Engineer: What surface of the target does this minibinder cover?

Analyst: It covers a patch of helices, strand and adjoining loops on adenylyl-sulfate kinase from Burkholderiaceae. All structures and outcomes here are computed predictions, with no binding measurements behind them.

Engineer: The target sequence is: MSATRGAVIWMAGLSGAGKSTLADALHQRLKEAGHASIVLDGDVLRRGLTANLGFTPEDRTENLRRIAHVATLFMQQGFIAIAAVISPEHRHRCMAREIVGEGFIEVFVNASLKVCEARDVKGLYARARRGEIPNFTGISGPFDVPIGPEVMIETDRVSIEEAVGHLLAHLTALGYLPRERVHGRPRLAK

The 94-residue starting binder is: MSEIDLGNYTPEDLEKLIKKIVNNFSKYGDPLDEEDRSEFGSFFDFMFKVFAKVDKKGLSEEEKKKVRKEVMKEVLKEEKKLEKKFEKKLKEKQ

Predicted starting complex, target first:
Amino acid sequence: MSATRGAVIWMAGLSGAGKSTLADALHQRLKEAGHASIVLDGDVLRRGLTANLGFTPEDRTENLRRIAHVATLFMQQGFIAIAAVISPEHRHRCMAREIVGEGFIEVFVNASLKVCEARDVKGLYARARRGEIPNFTGISGPFDVPIGPEVMIETDRVSIEEAVGHLLAHLTALGYLPRERVHGRPRLAK
Amino acid sequence: MSEIDLGNYTPEDLEKLIKKIVNNFSKYGDPLDEEDRSEFGSFFDFMFKVFAKVDKKGLSEEEKKKVRKEVMKEVLKEEKKLEKKFEKKLKEKQ
């Protein structure tokens, strides 16, 4: 008997790389297929769970620690927990992997700084360039390119729909989602 | 089940609340079945959405306290509804 396994999908990447859009789209597809999932979006959570944290190195570490622990709780309940976070340093992602343990899936949501800055979805890059945001990742703060993520998505080269299909196929291949059923729920788009 | 000050809670209190709720519901299944997980996940989608409203622009500190209290009451009320639903299902299985 195959049991539904939980997982933590840790989406790392620059602001503007497409993490939130990809996370929401994946979440929607999982729900439509009857799979439990939850989105832990770093920007949304800063208005609640981590509202008392700023952008100092210590605060960024604590922000990510809380998100990793909450994600683990949902994973233990059989959820696919989707964390959409920048997590700019290797040590951040290593900490999250250590907290989560088995079931941690690092997804590098990759778009160049040039592309992300041109998108400037929230006006944050313009503000960072004016010096209004200290330690802004990619401008005045570092971003360590992931060395061995389980998945890399190049959002400047594939559509969101294609990226979600890739992630679902990967989760299925690793045993986190059941294989396609004959006469069951419709298969999600490739 | 919550010991949180409804109008004056911290983000650390919210983390503790989330942990308490998740752990409490494990008694209805570990893990919950697919249908119960869907309902449980929808509750948390709701909770995160309403807590995000607390920091609306233009509110005075007194208005923020009132919104925090109203949001927390709504969340705890919905959590209790969900718990009663799951308790009823568990009783019917036995």

Call the best design so far the template. Could you tell me whether substituting binder Arg37 to Tyr tends to improve or spoil binding?

Analyst: It tends to spoil predicted binding. The binder has no reliable placement with either residue at this helix 2 position, so contacts cannot say why.

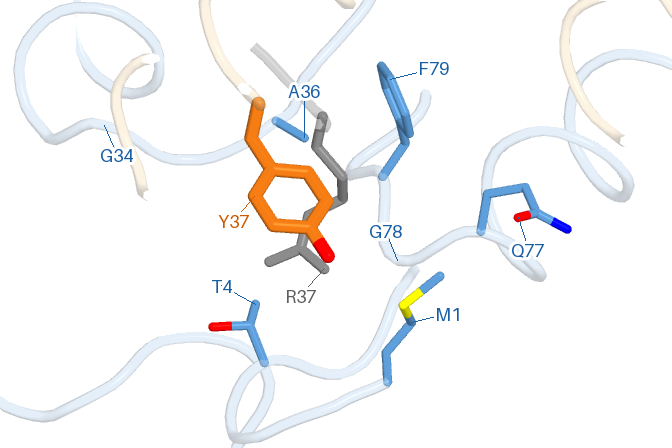
Arg37 to Tyr, with the old side chain gray, the new one orange and target residues blue, including Ala36, Gln77, Gly78 and Phe79. Throughout, dashed lines are the polar contacts of just the one model drawn; the text follows the consensus of the predictions, so the two can differ.

Engineer: If we changed binder Arg37 to Gly, would binding suffer?

Analyst: Yes, binding is predicted to suffer. The placement is again too uncertain to interpret, and the starting design remains the template.

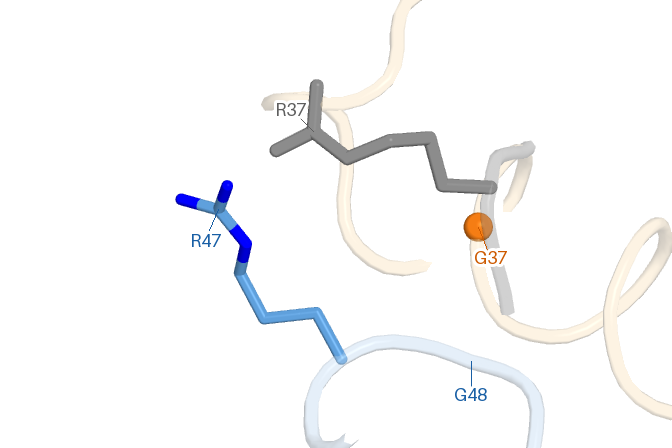
Arg37 to Gly, with the old binder overlaid on the new pose, and target Arg47 and Gly48.

Engineer: Tell me if binder Asp45 to Gln compromises binding.

Analyst: It doesn't; it strengthens predicted binding. The previously unsettled binder now takes a defined position, with Gln45 of helix 2 against target Ile38. A longer, neutral side chain may suit that hydrophobic neighbor better than a carboxylate, which is costly to strip of water. This mutant becomes the template.

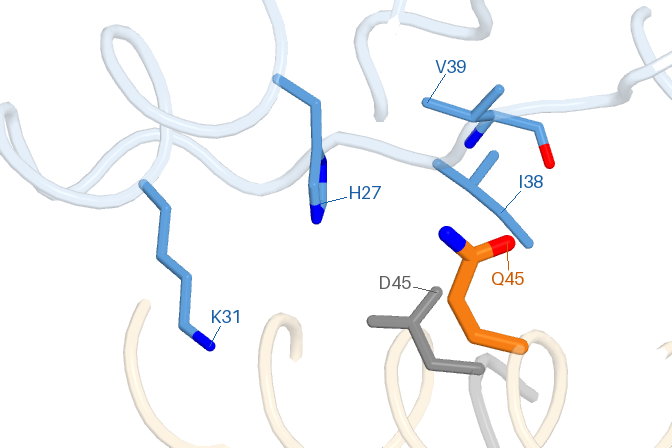
Asp45 to Gln, with target His27, Lys31, Ile38 and Val39.

Engineer: Binder Phe44 to Trp would impair recognition of the target. True?

Analyst: True, modelled recognition is impaired. Phe44, on helix 2, rests against target Ile38 and Phe74, whereas the mutant has no dependable placement. The larger ring may not fit there.

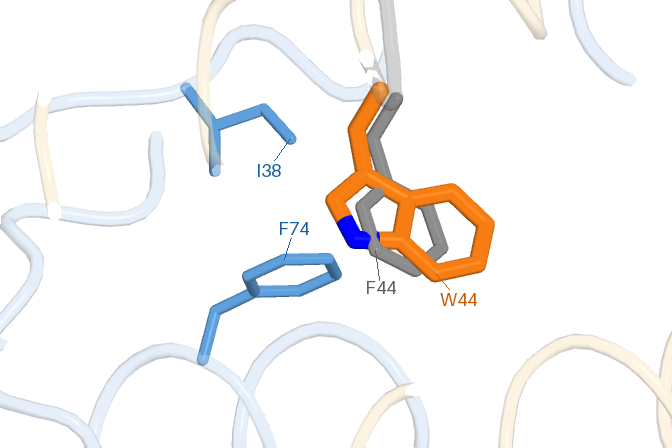
Phe44 to Trp, with target Ile38 and Phe74.

Engineer: Does binder Gly29 to Leu sacrifice binding strength?

Analyst: No, predicted strength improves. Gly29, in helix 1, makes no consistent contact, while leucine reaches target Gln77. Binder Glu15 also gains contact with target Arg66. Leucine offers more surface and favors a helix more than glycine does, and either could help. The template takes it on.

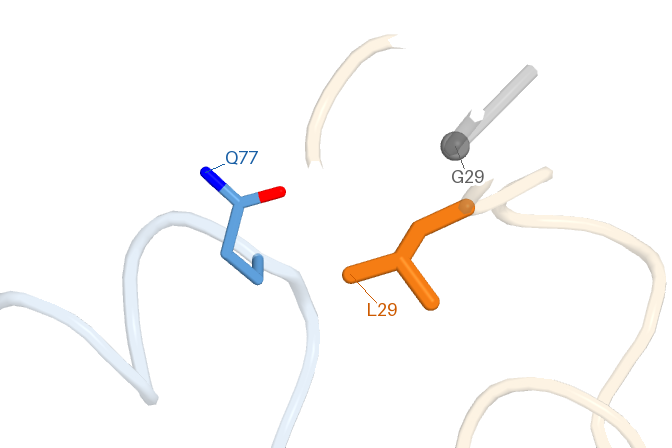
Gly29 to Leu, with target Gln77.

Engineer: If we change binder Ala52 to Val, do we lose affinity?

Analyst: Yes, predicted affinity falls. Both residues lie against target Arg47, so the contacts don't explain it. Valine's branching near the backbone may be awkward in helix 2.

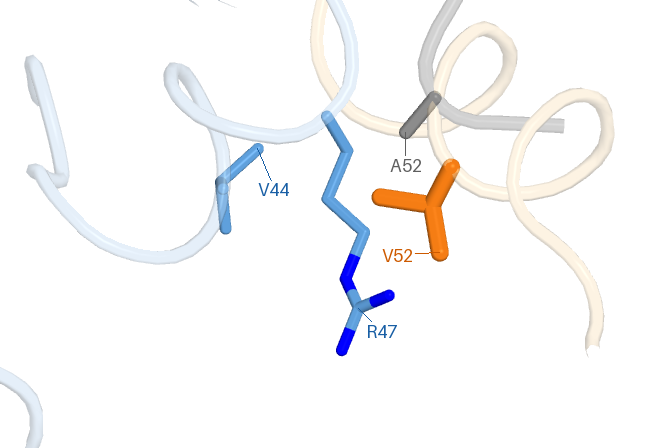
Ala52 to Val, with target Val44 and Arg47.

Engineer: Does the binder substitution Phe44 to Met tend to improve or spoil binding?

Analyst: It improves predicted binding by a large margin. Methionine keeps the contact with target Phe74 but gives up Ile38, and binder Phe40 also leaves target Phe74. Since tryptophan does worse than phenylalanine and methionine far better, this spot probably favors a slim, flexible hydrophobic chain over a bulky ring. Met44 joins the template.

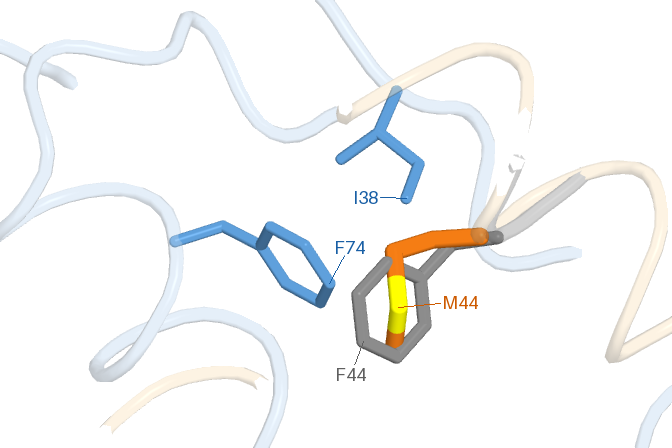
Phe44 to Met, with target Ile38 and Phe74.

Engineer: If we changed binder Phe40 to Met, would binding suffer?

Analyst: Yes, predicted binding would suffer badly. Phe40, a turn away on helix 2, leans on target Phe79, and with methionine the binder's position becomes uncertain. Pairing aromatic side chains may matter here, so the same exchange can have opposite effects on neighboring turns.

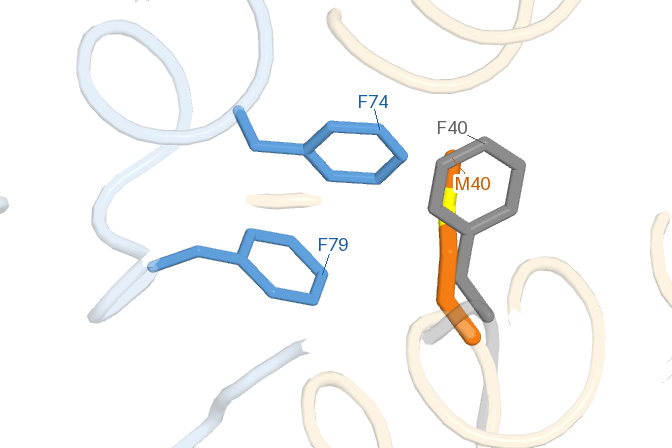
Phe40 to Met, with target Phe74 and Phe79.

Engineer: Tell me if binder Pro11 to Lys compromises binding.

Analyst: Yes, modelled binding is severely compromised. Pro11, in helix 1, sits against target loop residues Ala51 and Asn52, and lysine keeps only Asn52. Binder Glu12 loses its salt bridge to target Arg66, and binder Gln45 its hydrogen bond to the backbone of target Val39, although binder Glu34 picks up target Thr4. Such scattered changes suggest that the compact, rigid proline helps seat the whole binder.

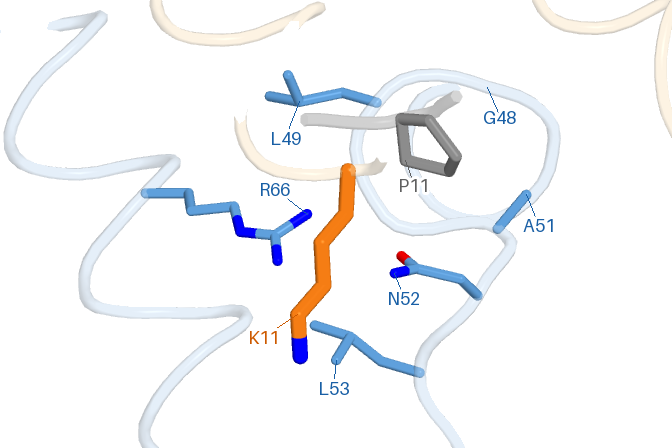
Pro11 to Lys, with target residues including Ala51, Asn52 and Arg66.

Engineer: Binder Ser38 to Gln would impair recognition. True?

Analyst: Not true; recognition is predicted to improve. Ser38, on helix 2, only grazes target His35 and Ala36. Glutamine lies against target Lys31 and Ala36 and hydrogen-bonds to the Lys31 backbone. Its extra length probably spans a gap that serine cannot. Gln38 is carried forward.

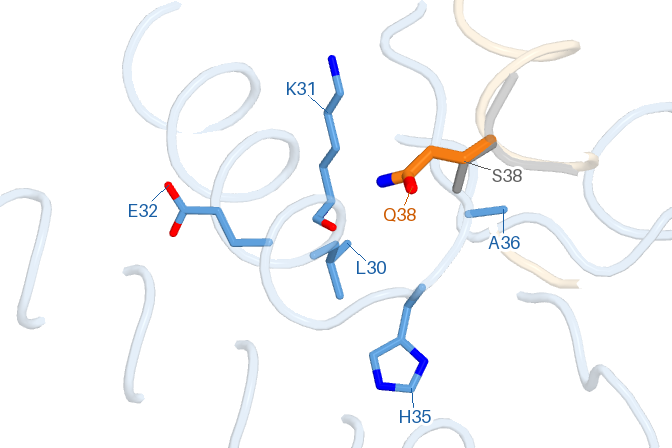
Ser38 to Gln, with target residues including Lys31, His35 and Ala36.

Engineer: Does binder Lys19 to Phe sacrifice binding strength?

Analyst: No, computed strength is about the same. Lys19, on helix 1, already contacts target Leu73, and phenylalanine adds target His69. Meanwhile binder Glu12 loses its packing against target Arg66, and binder Glu15 loses its salt bridge to target Arg65 but escapes the like charge of target Glu62. These changes may cancel out. The template keeps lysine.

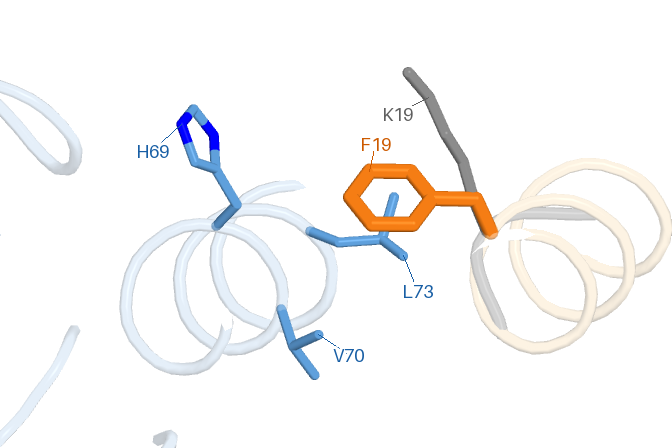
Lys19 to Phe, with target His69, Val70 and Leu73.

Engineer: If we change binder Val67 to Ile, do we lose affinity?

Analyst: No, expected affinity is roughly kept. Neither residue makes lasting contact with the target from this helix 3 position, which probably explains the indifference. Valine stays.

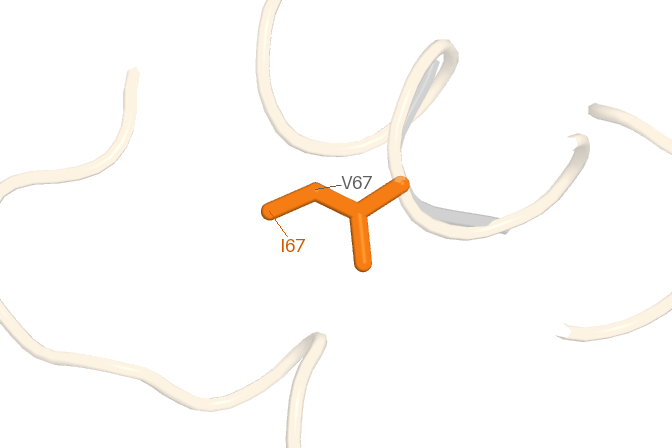
Val67 to Ile, with no target residue near enough to draw.

Engineer: Could you say whether binder Ser26 to Ala tends to improve or spoil binding?

Analyst: It seems to do neither in the predictions. Either residue merely brushes target Gln77 from helix 1. Binder Arg37 loses contact with target Gly78 at no evident cost, and the template is unchanged.

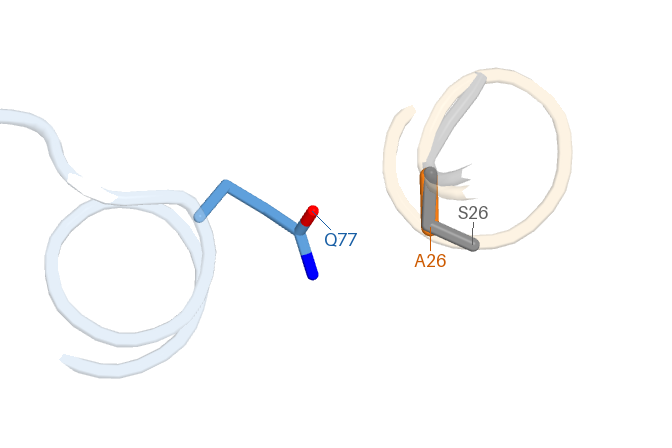
Ser26 to Ala, with target Gln77.

Engineer: If we changed binder Lys49 to Leu, would binding suffer?

Analyst: No, predicted binding would hold about steady. Lys49, on helix 2, hardly reaches target Val44, while leucine settles against it. However, binder Glu12 no longer rests on target Arg66, and binder Glu15 loses its salt bridge to target Arg65, possibly offsetting the hydrophobic gain. The template retains Lys49.

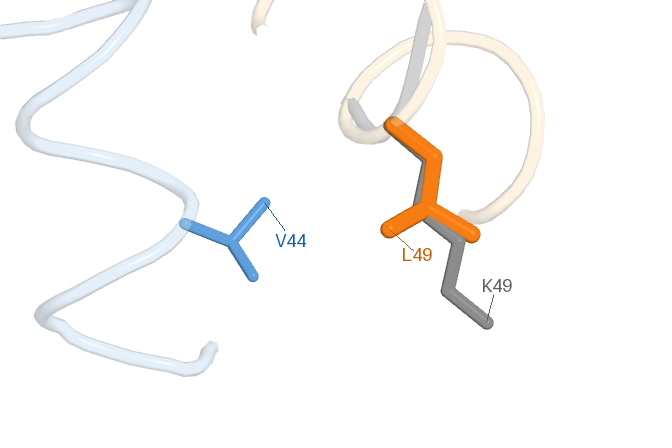
Lys49 to Leu, with target Val44.

Engineer: Tell me if binder Leu14 to Val compromises binding.

Analyst: Yes, predicted binding is compromised. Leu14, on helix 1, fits against target Gly48, whereas valine just skims target Leu49. Binder Glu15 parts from target Arg65 and Glu62, and binder Arg37 from target Gly78. Those losses also occur in mutants that hold steady, so valine's shorter reach or poorer fit in a helix is the likelier cause. Leucine stays.

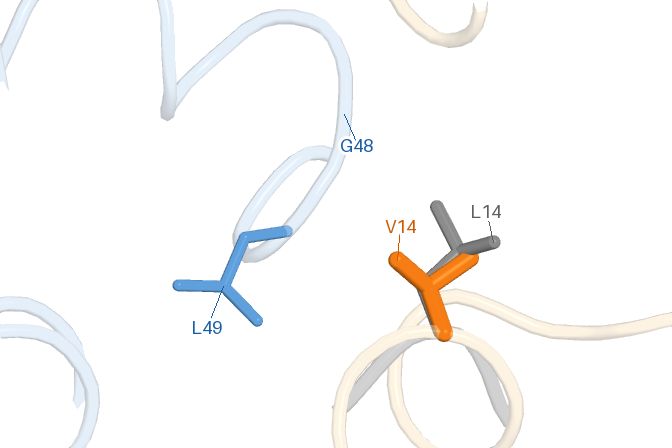
Leu14 to Val, with target Gly48 and Leu49.

Engineer: Which design ranks highest overall?

Analyst: The one combining Gly29 to Leu, Ser38 to Gln, Phe44 to Met and Asp45 to Gln. It ranks far above the start, and its interface is confidently predicted.

Its sequence is: MSEIDLGNYTPEDLEKLIKKIVNNFSKYLDPLDEEDRQEFGSFMQFMFKVFAKVDKKGLSEEEKKKVRKEVMKEVLKEEKKLEKKFEKKLKEKQ

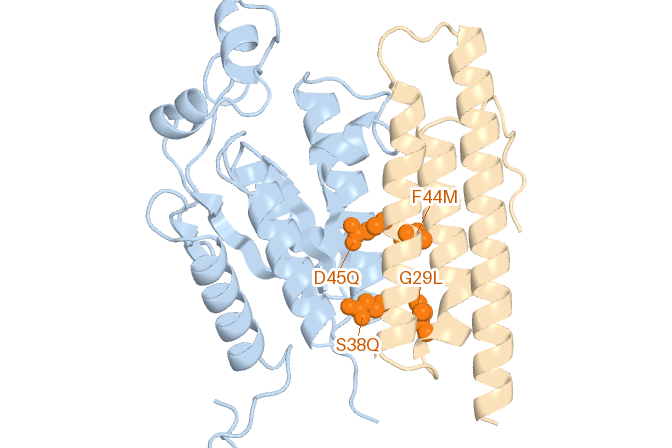
The final complex, with the target pale blue, the binder pale orange and side chains that differ from the start as orange spheres.

Engineer: What does this target want from a binder?

Analyst: The predictions favor a hydrophobic center with carefully matched shapes: aromatic Phe40 against target Phe79, and flexible Met44 against target Phe74. Binder Ile18, Val22 and Phe48 extend that patch over target Leu40, Leu45, Val70, Leu73 and Phe74, though no substitution tests them.

Around it, they favor long polar side chains that reach the target's backbone: binder Arg37 to target Gln77, Gln38 to target Lys31, and Gln45 to target Val39. On helix 1 they favor rigid Pro11 and the reach of Leu14 along the target's Gly48 to Asn52 loop, plus Leu29 against target Gln77. Acidic binder Glu12 and Glu15, also untested, face target Arg65 and Arg66.

In the binder, the predictions argue against bulky rings at 44, methionine at 40, lysine at 11, aspartate at 45, valine at 14 or 52, and tyrosine or glycine at 37. Extra hydrophobic contact at 19 or 49 brings no clear predicted gain.